Q: How does a small helical binder hold on to a site where greasy side chains lie among charged ones? It has to cover the hydrocarbon without stranding polar groups away from water. The target here is a PAS domain-containing protein from Ferrovibrio, and the minibinder has 65 residues.

Target sequence: MVRHITSVAESDLDDRLSGLIGYWAGKRQGRRFPARADFDPLELKPLLGHLLMVDVVRGPEDQLRFRYRLFGSEFVFYHGADMTGRWLEDIANPGFRDELLDFYRSVVTEGEVRTLSYDYLRDDRRHRFQAVLLPLAADGKTVNIVLGCGVPVESVPI

Starting binder: MSEERRIRIKSADFKFQLWINYLLFKDMPQEEVKELVKKFKSMSKEERKEYAKKLEKEYPELFEE

Here is the predicted structure of the unmutated complex.
Amino acid sequence: MVRHITSVAESDLDDRLSGLIGYWAGKRQGRRFPARADFDPLELKPLLGHLLMVDVVRGPEDQLRFRYRLFGSEFVFYHGADMTGRWLEDIANPGFRDELLDFYRSVVTEGEVRTLSYDYLRDDRRHRFQAVLLPLAADGKTVNIVLGCGVPVESVPI
Amino acid sequence: MSEERRIRIKSADFKFQLWINYLLFKDMPQEEVKELVKKFKSMSKEERKEYAKKLEKEYPELFEE
Repeated sequence: MVRHITSVAESDLDDRLSGLIGYWAGKRQGRRFPARADFDPLELKPLLGHLLMVDVVRGPEDQLRFRYRLFGSEFVFYHGADMTGRWLEDIANPGFRDELLDFYRSVVTEGEVRTLSYDYLRDDRRHRFQAVLLPLAADGKTVNIVLGCGVPVESVPI
Repeated sequence: MSEERRIRIKSADFKFQLWINYLLFKDMPQEEVKELVKKFKSMSKEERKEYAKKLEKEYPELFEE
């Protein structure tokens, strides 16, 4: 029920997401990446239900796996299931799953912010989401959490 | 904002879920959060309303406008 993931041009990015990128950048304070502990959820109150927090789990041979620590309530509403505690690799839609995994892997391996757009189909409507994926590192160097934020930007009948 | 979403925002269930999002952000262990969710799901509609009122009193910074 989710269409292919695309990148979002800077000029098309929702202001809430641009604001979060700015907040993330301000928390770096000279480090390559800010830590989750640097963030105050009360400072992010309007976005709190729009957040995803994903643990980066490193296995043998540099295998990367991703496990949801926080699956925000807005995502539960649109997705139809709470993925908290579940693996990103267990997402049922294989096309969407594989594309999303590529974005998460690139955040970790390249240490870069990623912007994405994708659709949820719900109640005979197409709900277009924009999202950002932000690298966090407890030690400022090795990404151990990907902070995601997704907001609806369009909703049309289908 | 849809009428369905507007009603959901006011509900005790929504307030509980916001509180859960906050706790998970603050690194509460997932097993403890699962127990809180299990307890809340076992409550009647009226018990959930009372629980949400307690949460608003206990966490005013989270729920104030």

A: Individual mutations offer a way into that problem. All structures and binding outcomes here are computed predictions, not measurements.

Q: Binder Asn21, in the second helix, rests against target Leu70 and hydrogen-bonds to Ser73. What does N21K do?

A: It is predicted to impair binding. Lysine reaches the target's Phe71 backbone and forms a salt bridge with Asp82, but gives up the asparagine's contacts. A short polar group beside Ser73 seems worth more than the new charge pair.

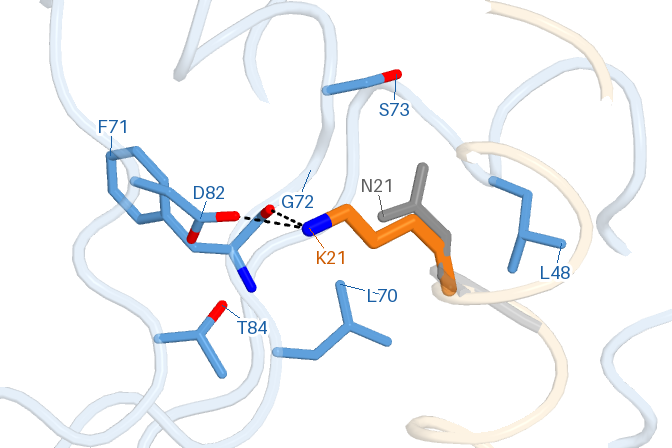
N21K near target Leu70, Phe71, Ser73 and Asp82, with the old side chain gray, the new one orange and target residues blue. Dashes in these pictures mark polar contacts in a single prediction; only those that persist from model to model count as bonds in the text.

Q: Leu62, in the binder's tail, touches target Leu42. How does L62Y fare?

A: The calculation disfavors it. Tyrosine still meets Leu42, but binder Leu18 and Phe25 lose target Leu48, and binder Tyr22 loses Leu42. The larger ring may disturb the neighboring helix's fit.

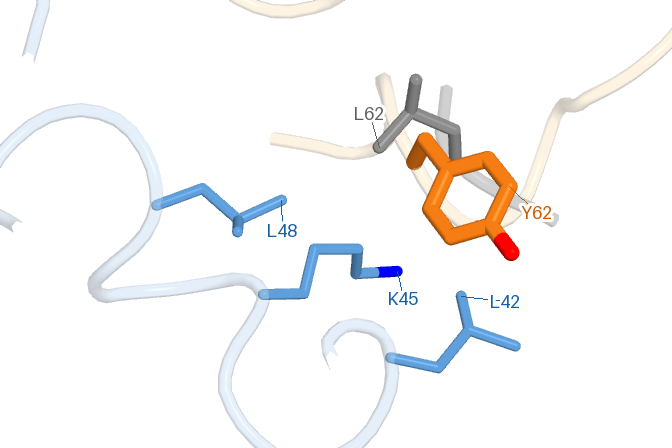
L62Y beside target Leu42, Lys45 and Leu48.

Q: What about F14I/D27I/Q30E? Binder Phe14 grazes target Glu74, the loop residue Asp27 forms salt bridges with target Arg36 and Arg69, and Gln30 brushes target Tyr68, Arg69 and Gly85.

A: This is a predicted loss, and the binder cannot be placed reliably. Removing the carboxylate between the arginines is a plausible cause, though the mutations are not separated.

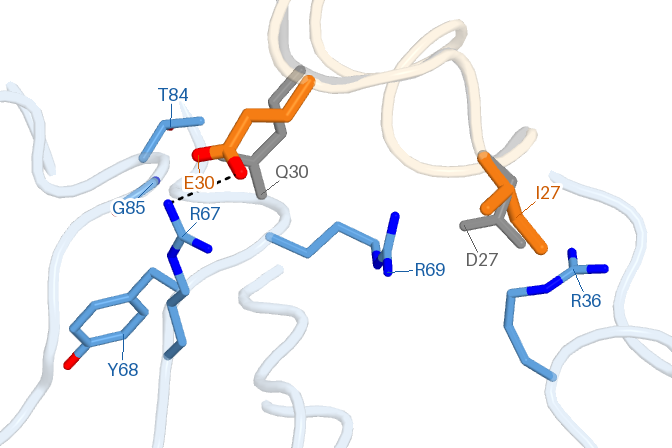
D27I and Q30E near target Arg36, Tyr68 and Arg69.

Q: Binder Tyr22 lies against target Pro41, Leu42 and Leu48. Binder Glu61 and Leu62 also touch Leu42, and Glu61 has a backbone hydrogen bond with target Lys45. What happens with Y22I/E61L/L62Y?

A: Binding is predicted to weaken. The tail keeps its contacts and adds target Pro41, but Ile22 retains only Leu48, which binder Phe25 loses. Removing the ring at 22 may contribute, although L62Y is already unfavorable alone.

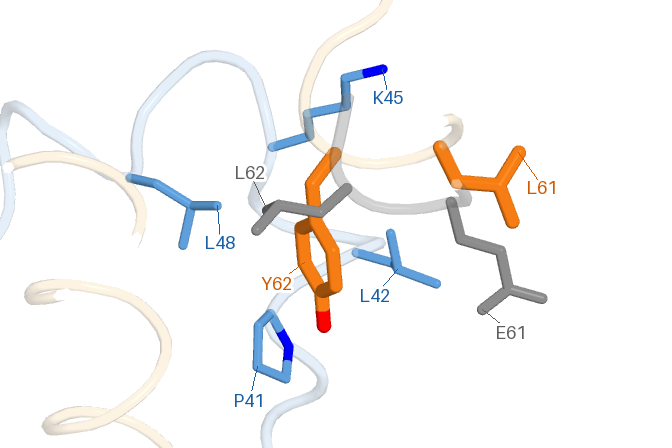
L62Y and E61L with target Pro41, Leu42, Lys45 and Leu48.

Q: Leu24, in the binder's second helix, sits against target Leu70. And L24F?

A: It is disfavored by the calculation. The ring adds target Arg69, and the tail gains a backbone hydrogen bond. However, binder Asn21 loses its bond to target Ser73, Phe25 its contact with target Leu70, and Asp27 its packing against target Arg36. Extra bulk probably unsettles these neighbors.

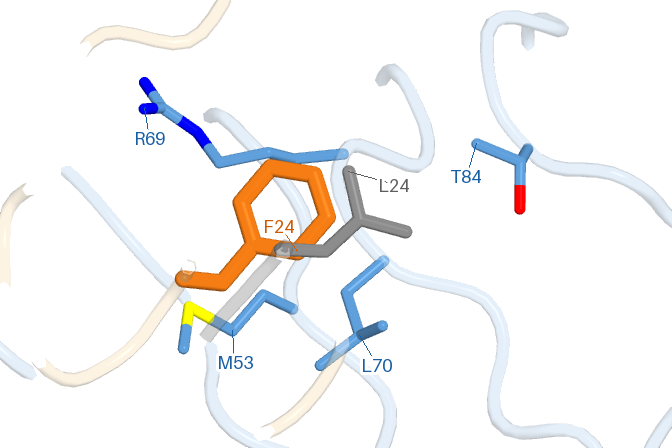
L24F beside target Arg69 and Leu70.

Q: Binder Phe25 nestles among target Phe39, Pro41, Leu44, Leu48, Leu51, Met53 and Leu70, with a backbone hydrogen bond to Arg36. Binder Gln17 touches target Ser73, and Glu61 meets target Leu42 and Lys45. What comes of Q17A/F25I/E61G?

A: A large predicted loss, with no dependable binding arrangement. Shorter, branched isoleucine probably fills the hydrophobic pocket poorly, but glycine could also loosen the tail, and no single mutation can be blamed.

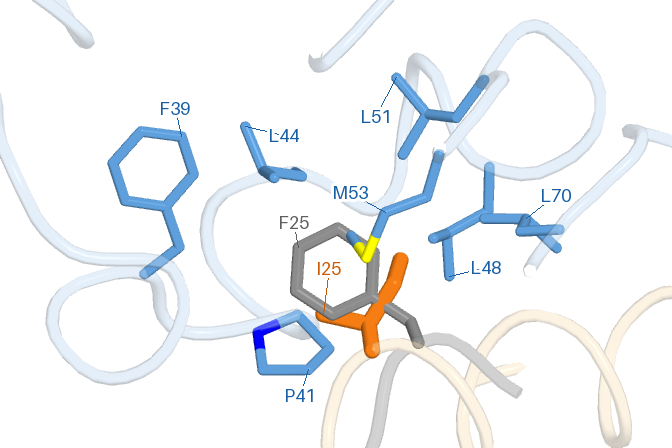
F25I among target Phe39, Leu44, Leu51, Met53 and Leu70.

Q: Y22F removes the hydroxyl from the binder ring that covers target Pro41, Leu42 and Leu48. Does that matter?

A: Predicted binding is about the same, so tyrosine stays. Phenylalanine keeps those contacts, suggesting that the ring does the work.

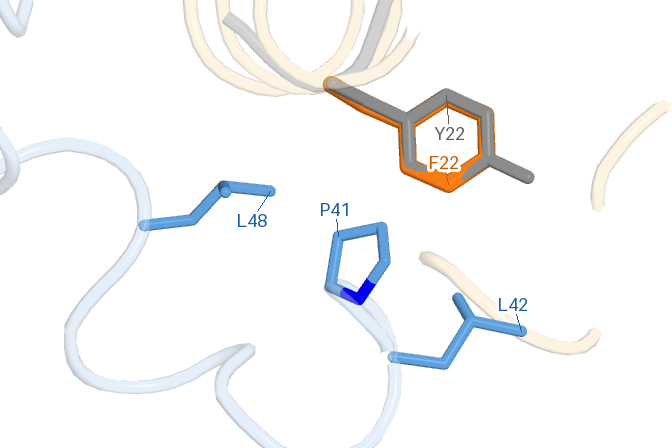
Y22F against target Pro41, Leu42 and Leu48.

Q: F14Y adds a hydroxyl to a ring in the binder's second helix that only skims target Glu74. Does that matter?

A: It is predicted to improve binding, and this becomes the working design. Tyr14 still hardly reaches Glu74, while binder Asn21 gains a hydrogen bond to the target's Ser73 backbone. The effect may be indirect, since the tyrosine's own contacts do not explain it.

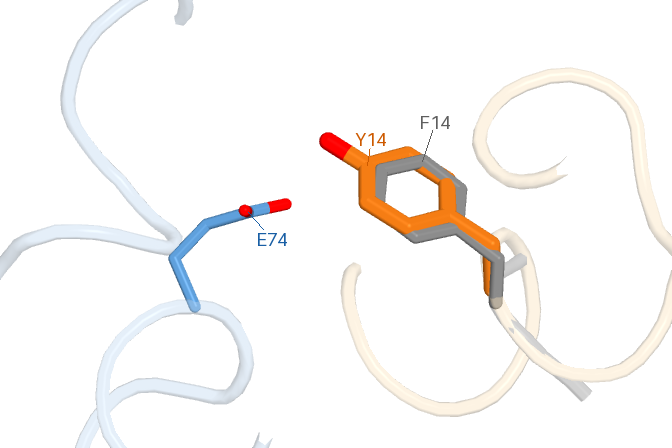
F14Y near target Glu74.

Q: Val37, in the binder's third helix, has no lasting contact with the target. What does V37I do to the working design?

A: The calculation shows little difference, and valine is kept. Isoleucine makes no lasting contact either, which fits a conservative change outside the interface.

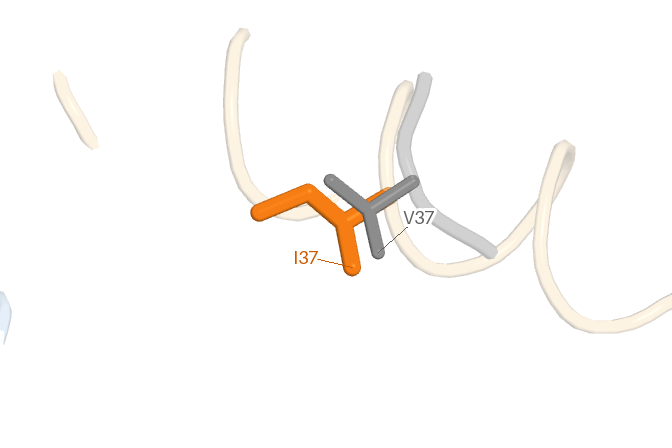
V37I, with no target residue near enough to show.

Q: Binder Asn21 now touches target Leu70 and Gly72 and hydrogen-bonds to Ser73 and its backbone. How about N21D?

A: Predicted binding holds level, so the mutation is not adopted. Aspartate preserves those interactions and also packs against Ser73. Its similar size and ability to accept hydrogen bonds probably let it stand in for asparagine.

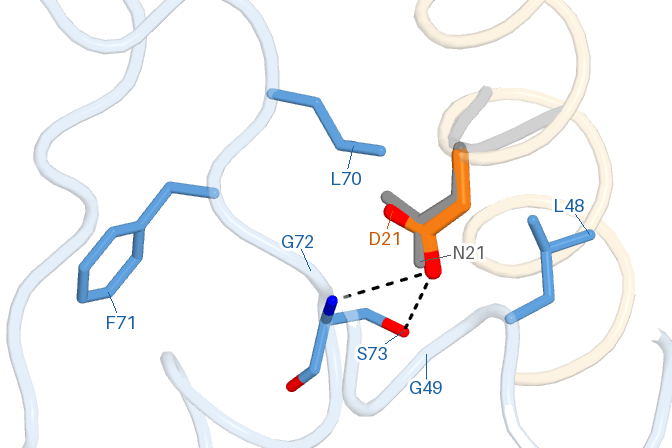
N21D beside target Leu70, Gly72 and Ser73.

Q: Arg8, in the binder's first helix, pairs with target Glu74 and leans on Phe77. What if it changes along with Asn21, beside target Ser73, and Leu62, beside target Leu42, in R8M/N21M/L62W?

A: The calculation strongly disfavors this design. The binder shifts, Met8 has no stable partner, and Met21 touches target Leu48 and Leu70 without bonding to Ser73. Trp62 spreads across target Pro41, Leu42, Lys45 and Leu48, while binder Tyr22 and Phe25 lose some packing. Added greasy surface apparently cannot make up for the lost polar pairings and altered fit.

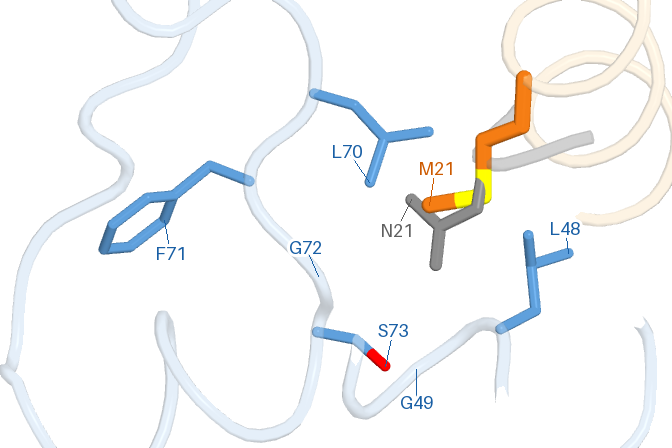
N21M near target Leu48, Leu70 and Ser73.

Q: Binder Phe25 occupies the pocket lined by target Phe39, Leu48, Met53 and their neighbors. What does F25W give?

A: A predicted loss. Tryptophan reaches target Leu147 but lets go of Leu48, and binder Leu62 comes off target Leu42. The pocket seems to admit the larger ring only at a cost to the surrounding fit.

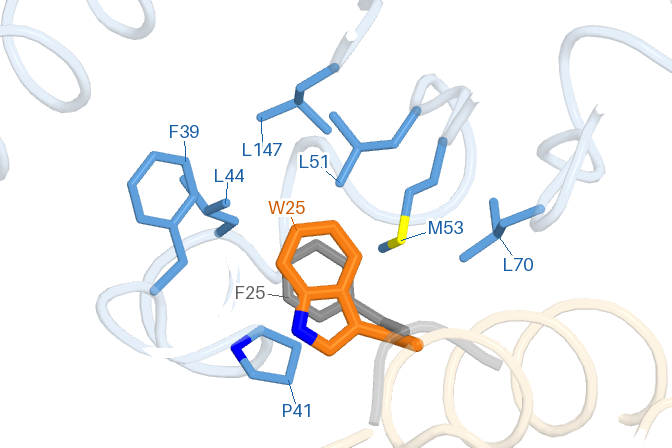
F25W among target Phe39, Met53, Leu70 and Leu147.

Q: Binder Gln17 touches target Ser73, binder Asn21 hydrogen-bonds to it, and Glu64 in the tail has a backbone hydrogen bond with target Lys45. How does Q17G/N21D/E64S fare?

A: It is favored by the calculation and becomes the working design. Gly17 scarcely meets Ser73, Asp21 keeps the hydrogen bonds and adds packing against target Leu48 and Ser73, and Ser64 retains the backbone bond. Binder Leu24 also gains target Thr84. Trimming residue 17 may let the helix settle closer. N21D alone is neutral, so the gain presumably needs one or both companions.

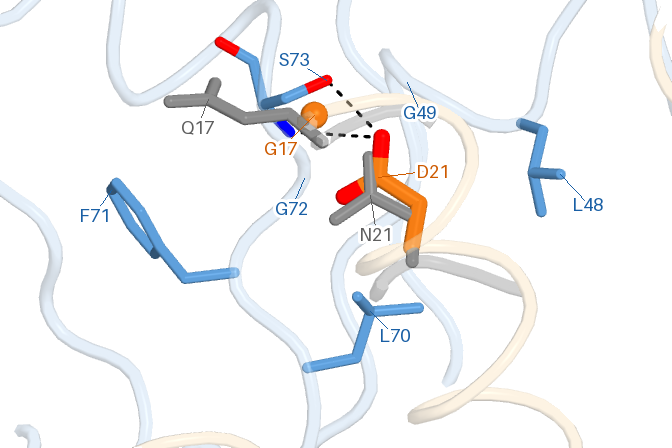
N21D and Q17G with target Leu48, Leu70, Gly72 and Ser73.

Q: E61D shortens the tail residue that touches target Leu42 and has a backbone bond with Lys45. What follows?

A: No appreciable change is predicted, and Glu61 stays. Aspartate keeps those contacts, and binder Ser64 gains a hydrogen bond to Lys45. Competition from water may make that bond worth little.

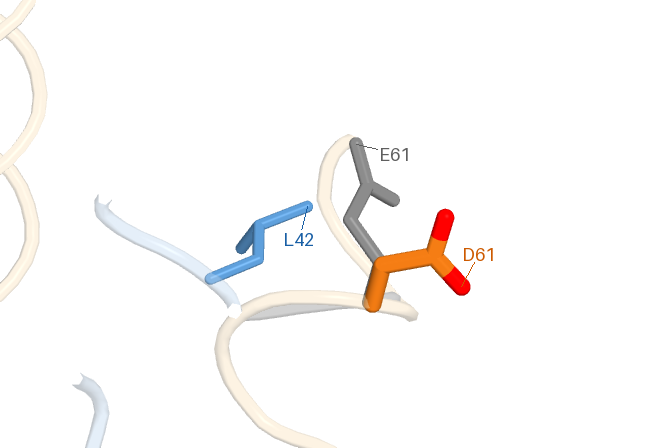
E61D beside target Leu42.

Q: And R6K/G17A/E61D? Binder Arg6 has no regular partner on the target, Gly17 grazes target Ser73, and Glu61 meets target Leu42 and Lys45.

A: Together they are predicted to impair binding. The mutated positions interact much as before, but binder Asp21 loses target Leu48. With E61D neutral alone and residue 6 outside the interface, the added methyl at 17 is the likeliest cause, though it is not isolated.

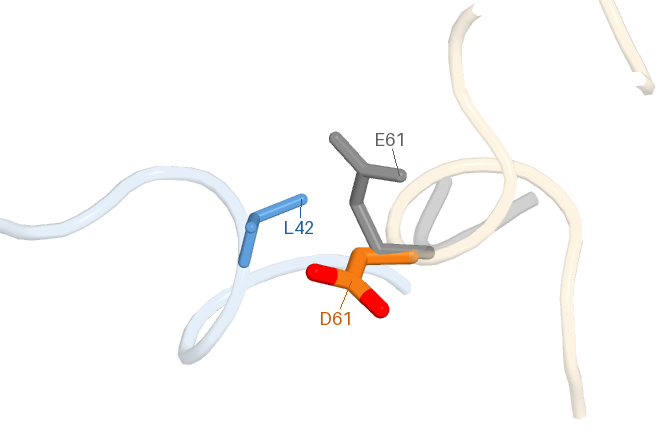
E61D, from R6K/G17A/E61D, beside target Leu42.

Q: In the working design, Tyr22 covers target Pro41 and Leu42, Leu24 touches target Leu70 and Thr84, and Asp27 pairs with target Arg36 and Arg69. What about Y22T/L24V/D27W?

A: Predicted binding falls sharply, and the binder's placement becomes uncertain. Shrinking the packing residues while putting a bulky neutral ring by the arginines probably removes both shape and charge matching, in unknown proportions.

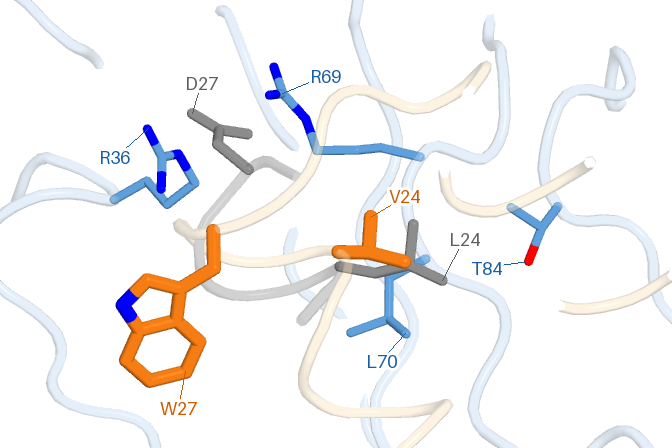
D27W and L24V, overlaid on the earlier design's pose, near target Arg36, Arg69, Leu70 and Thr84.

Q: Binder Arg5 and Arg8 form salt bridges with target Glu74, Arg8 also meets target Phe77, and Gln30 now touches target Thr84. What does R5P/R8H/Q30V do?

A: The calculation disfavors it. Pro5 loses Glu74, His8 offers it a hydrogen bond while staying against Phe77, and Val30 keeps Thr84. The missing salt bridges are a likely reason, and proline may also disturb the first helix.

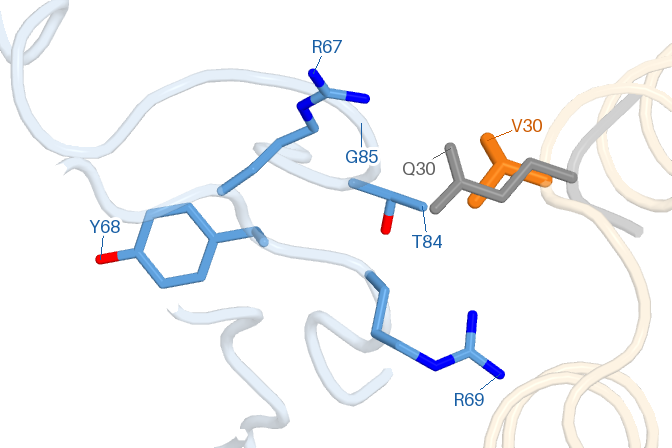
Q30V near target Arg69, Thr84 and Gly85.

Q: Glu31, in the binder's third helix, makes no persistent target contact. How does E31D fare?

A: It is essentially neutral in the prediction and is not kept. Aspartate preserves the charge and likewise finds no partner.

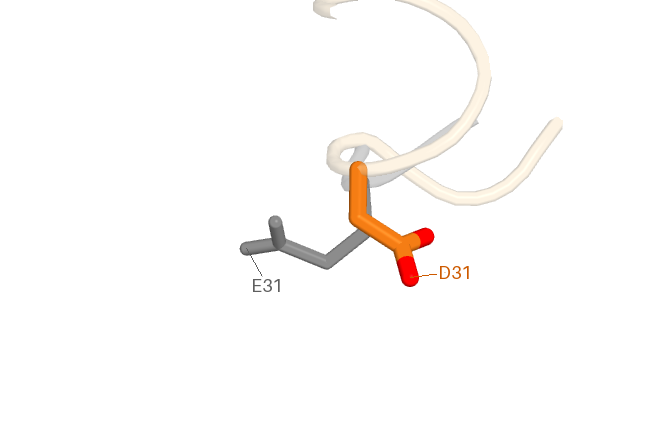
E31D, with no target residue close enough to show.

Q: Which design comes out best overall?

A: The one carrying F14Y/Q17G/N21D/E64S. It shows a large predicted gain over the start, and its interface is modelled with confidence.

Its sequence: MSEERRIRIKSADYKFGLWIDYLLFKDMPQEEVKELVKKFKSMSKEERKEYAKKLEKEYPELFSE

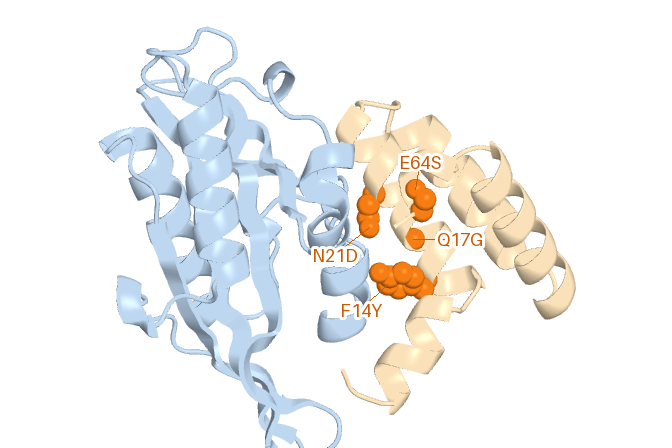
The whole final complex, with the target pale blue, the binder pale orange and side chains that differ from the start as orange spheres.

Q: So what does this target want from a binder?

A: The predictions favor a hydrophobic center carried on the second helix. Binder Phe25 fills the pocket around target Phe39, Leu51 and Met53, and tyrosine or phenylalanine at 22 covers target Pro41 and Leu42. Binder Leu18 and Leu24 meet target Leu48 and Leu70, respectively, while the tail supplies Leu62 against target Leu42 and backbone hydrogen bonds with Lys45.

Around that center, they favor matched polar groups: aspartate or asparagine at binder position 21 for target Ser73, Asp27 for target Arg36 and Arg69, and Arg5 and Arg8 for target Glu74. Tyrosine is preferred to phenylalanine at 14, and glycine appears to suit 17. The case for that glycine and for the salt bridges rests on combined mutations, so it is less certain.

The predictions argue against long side chains at 21, stripping away the charge pairs, and enlarging residues 24, 25 or 62. On this surface, a bigger side chain often picks up a new contact while costing its neighbors theirs.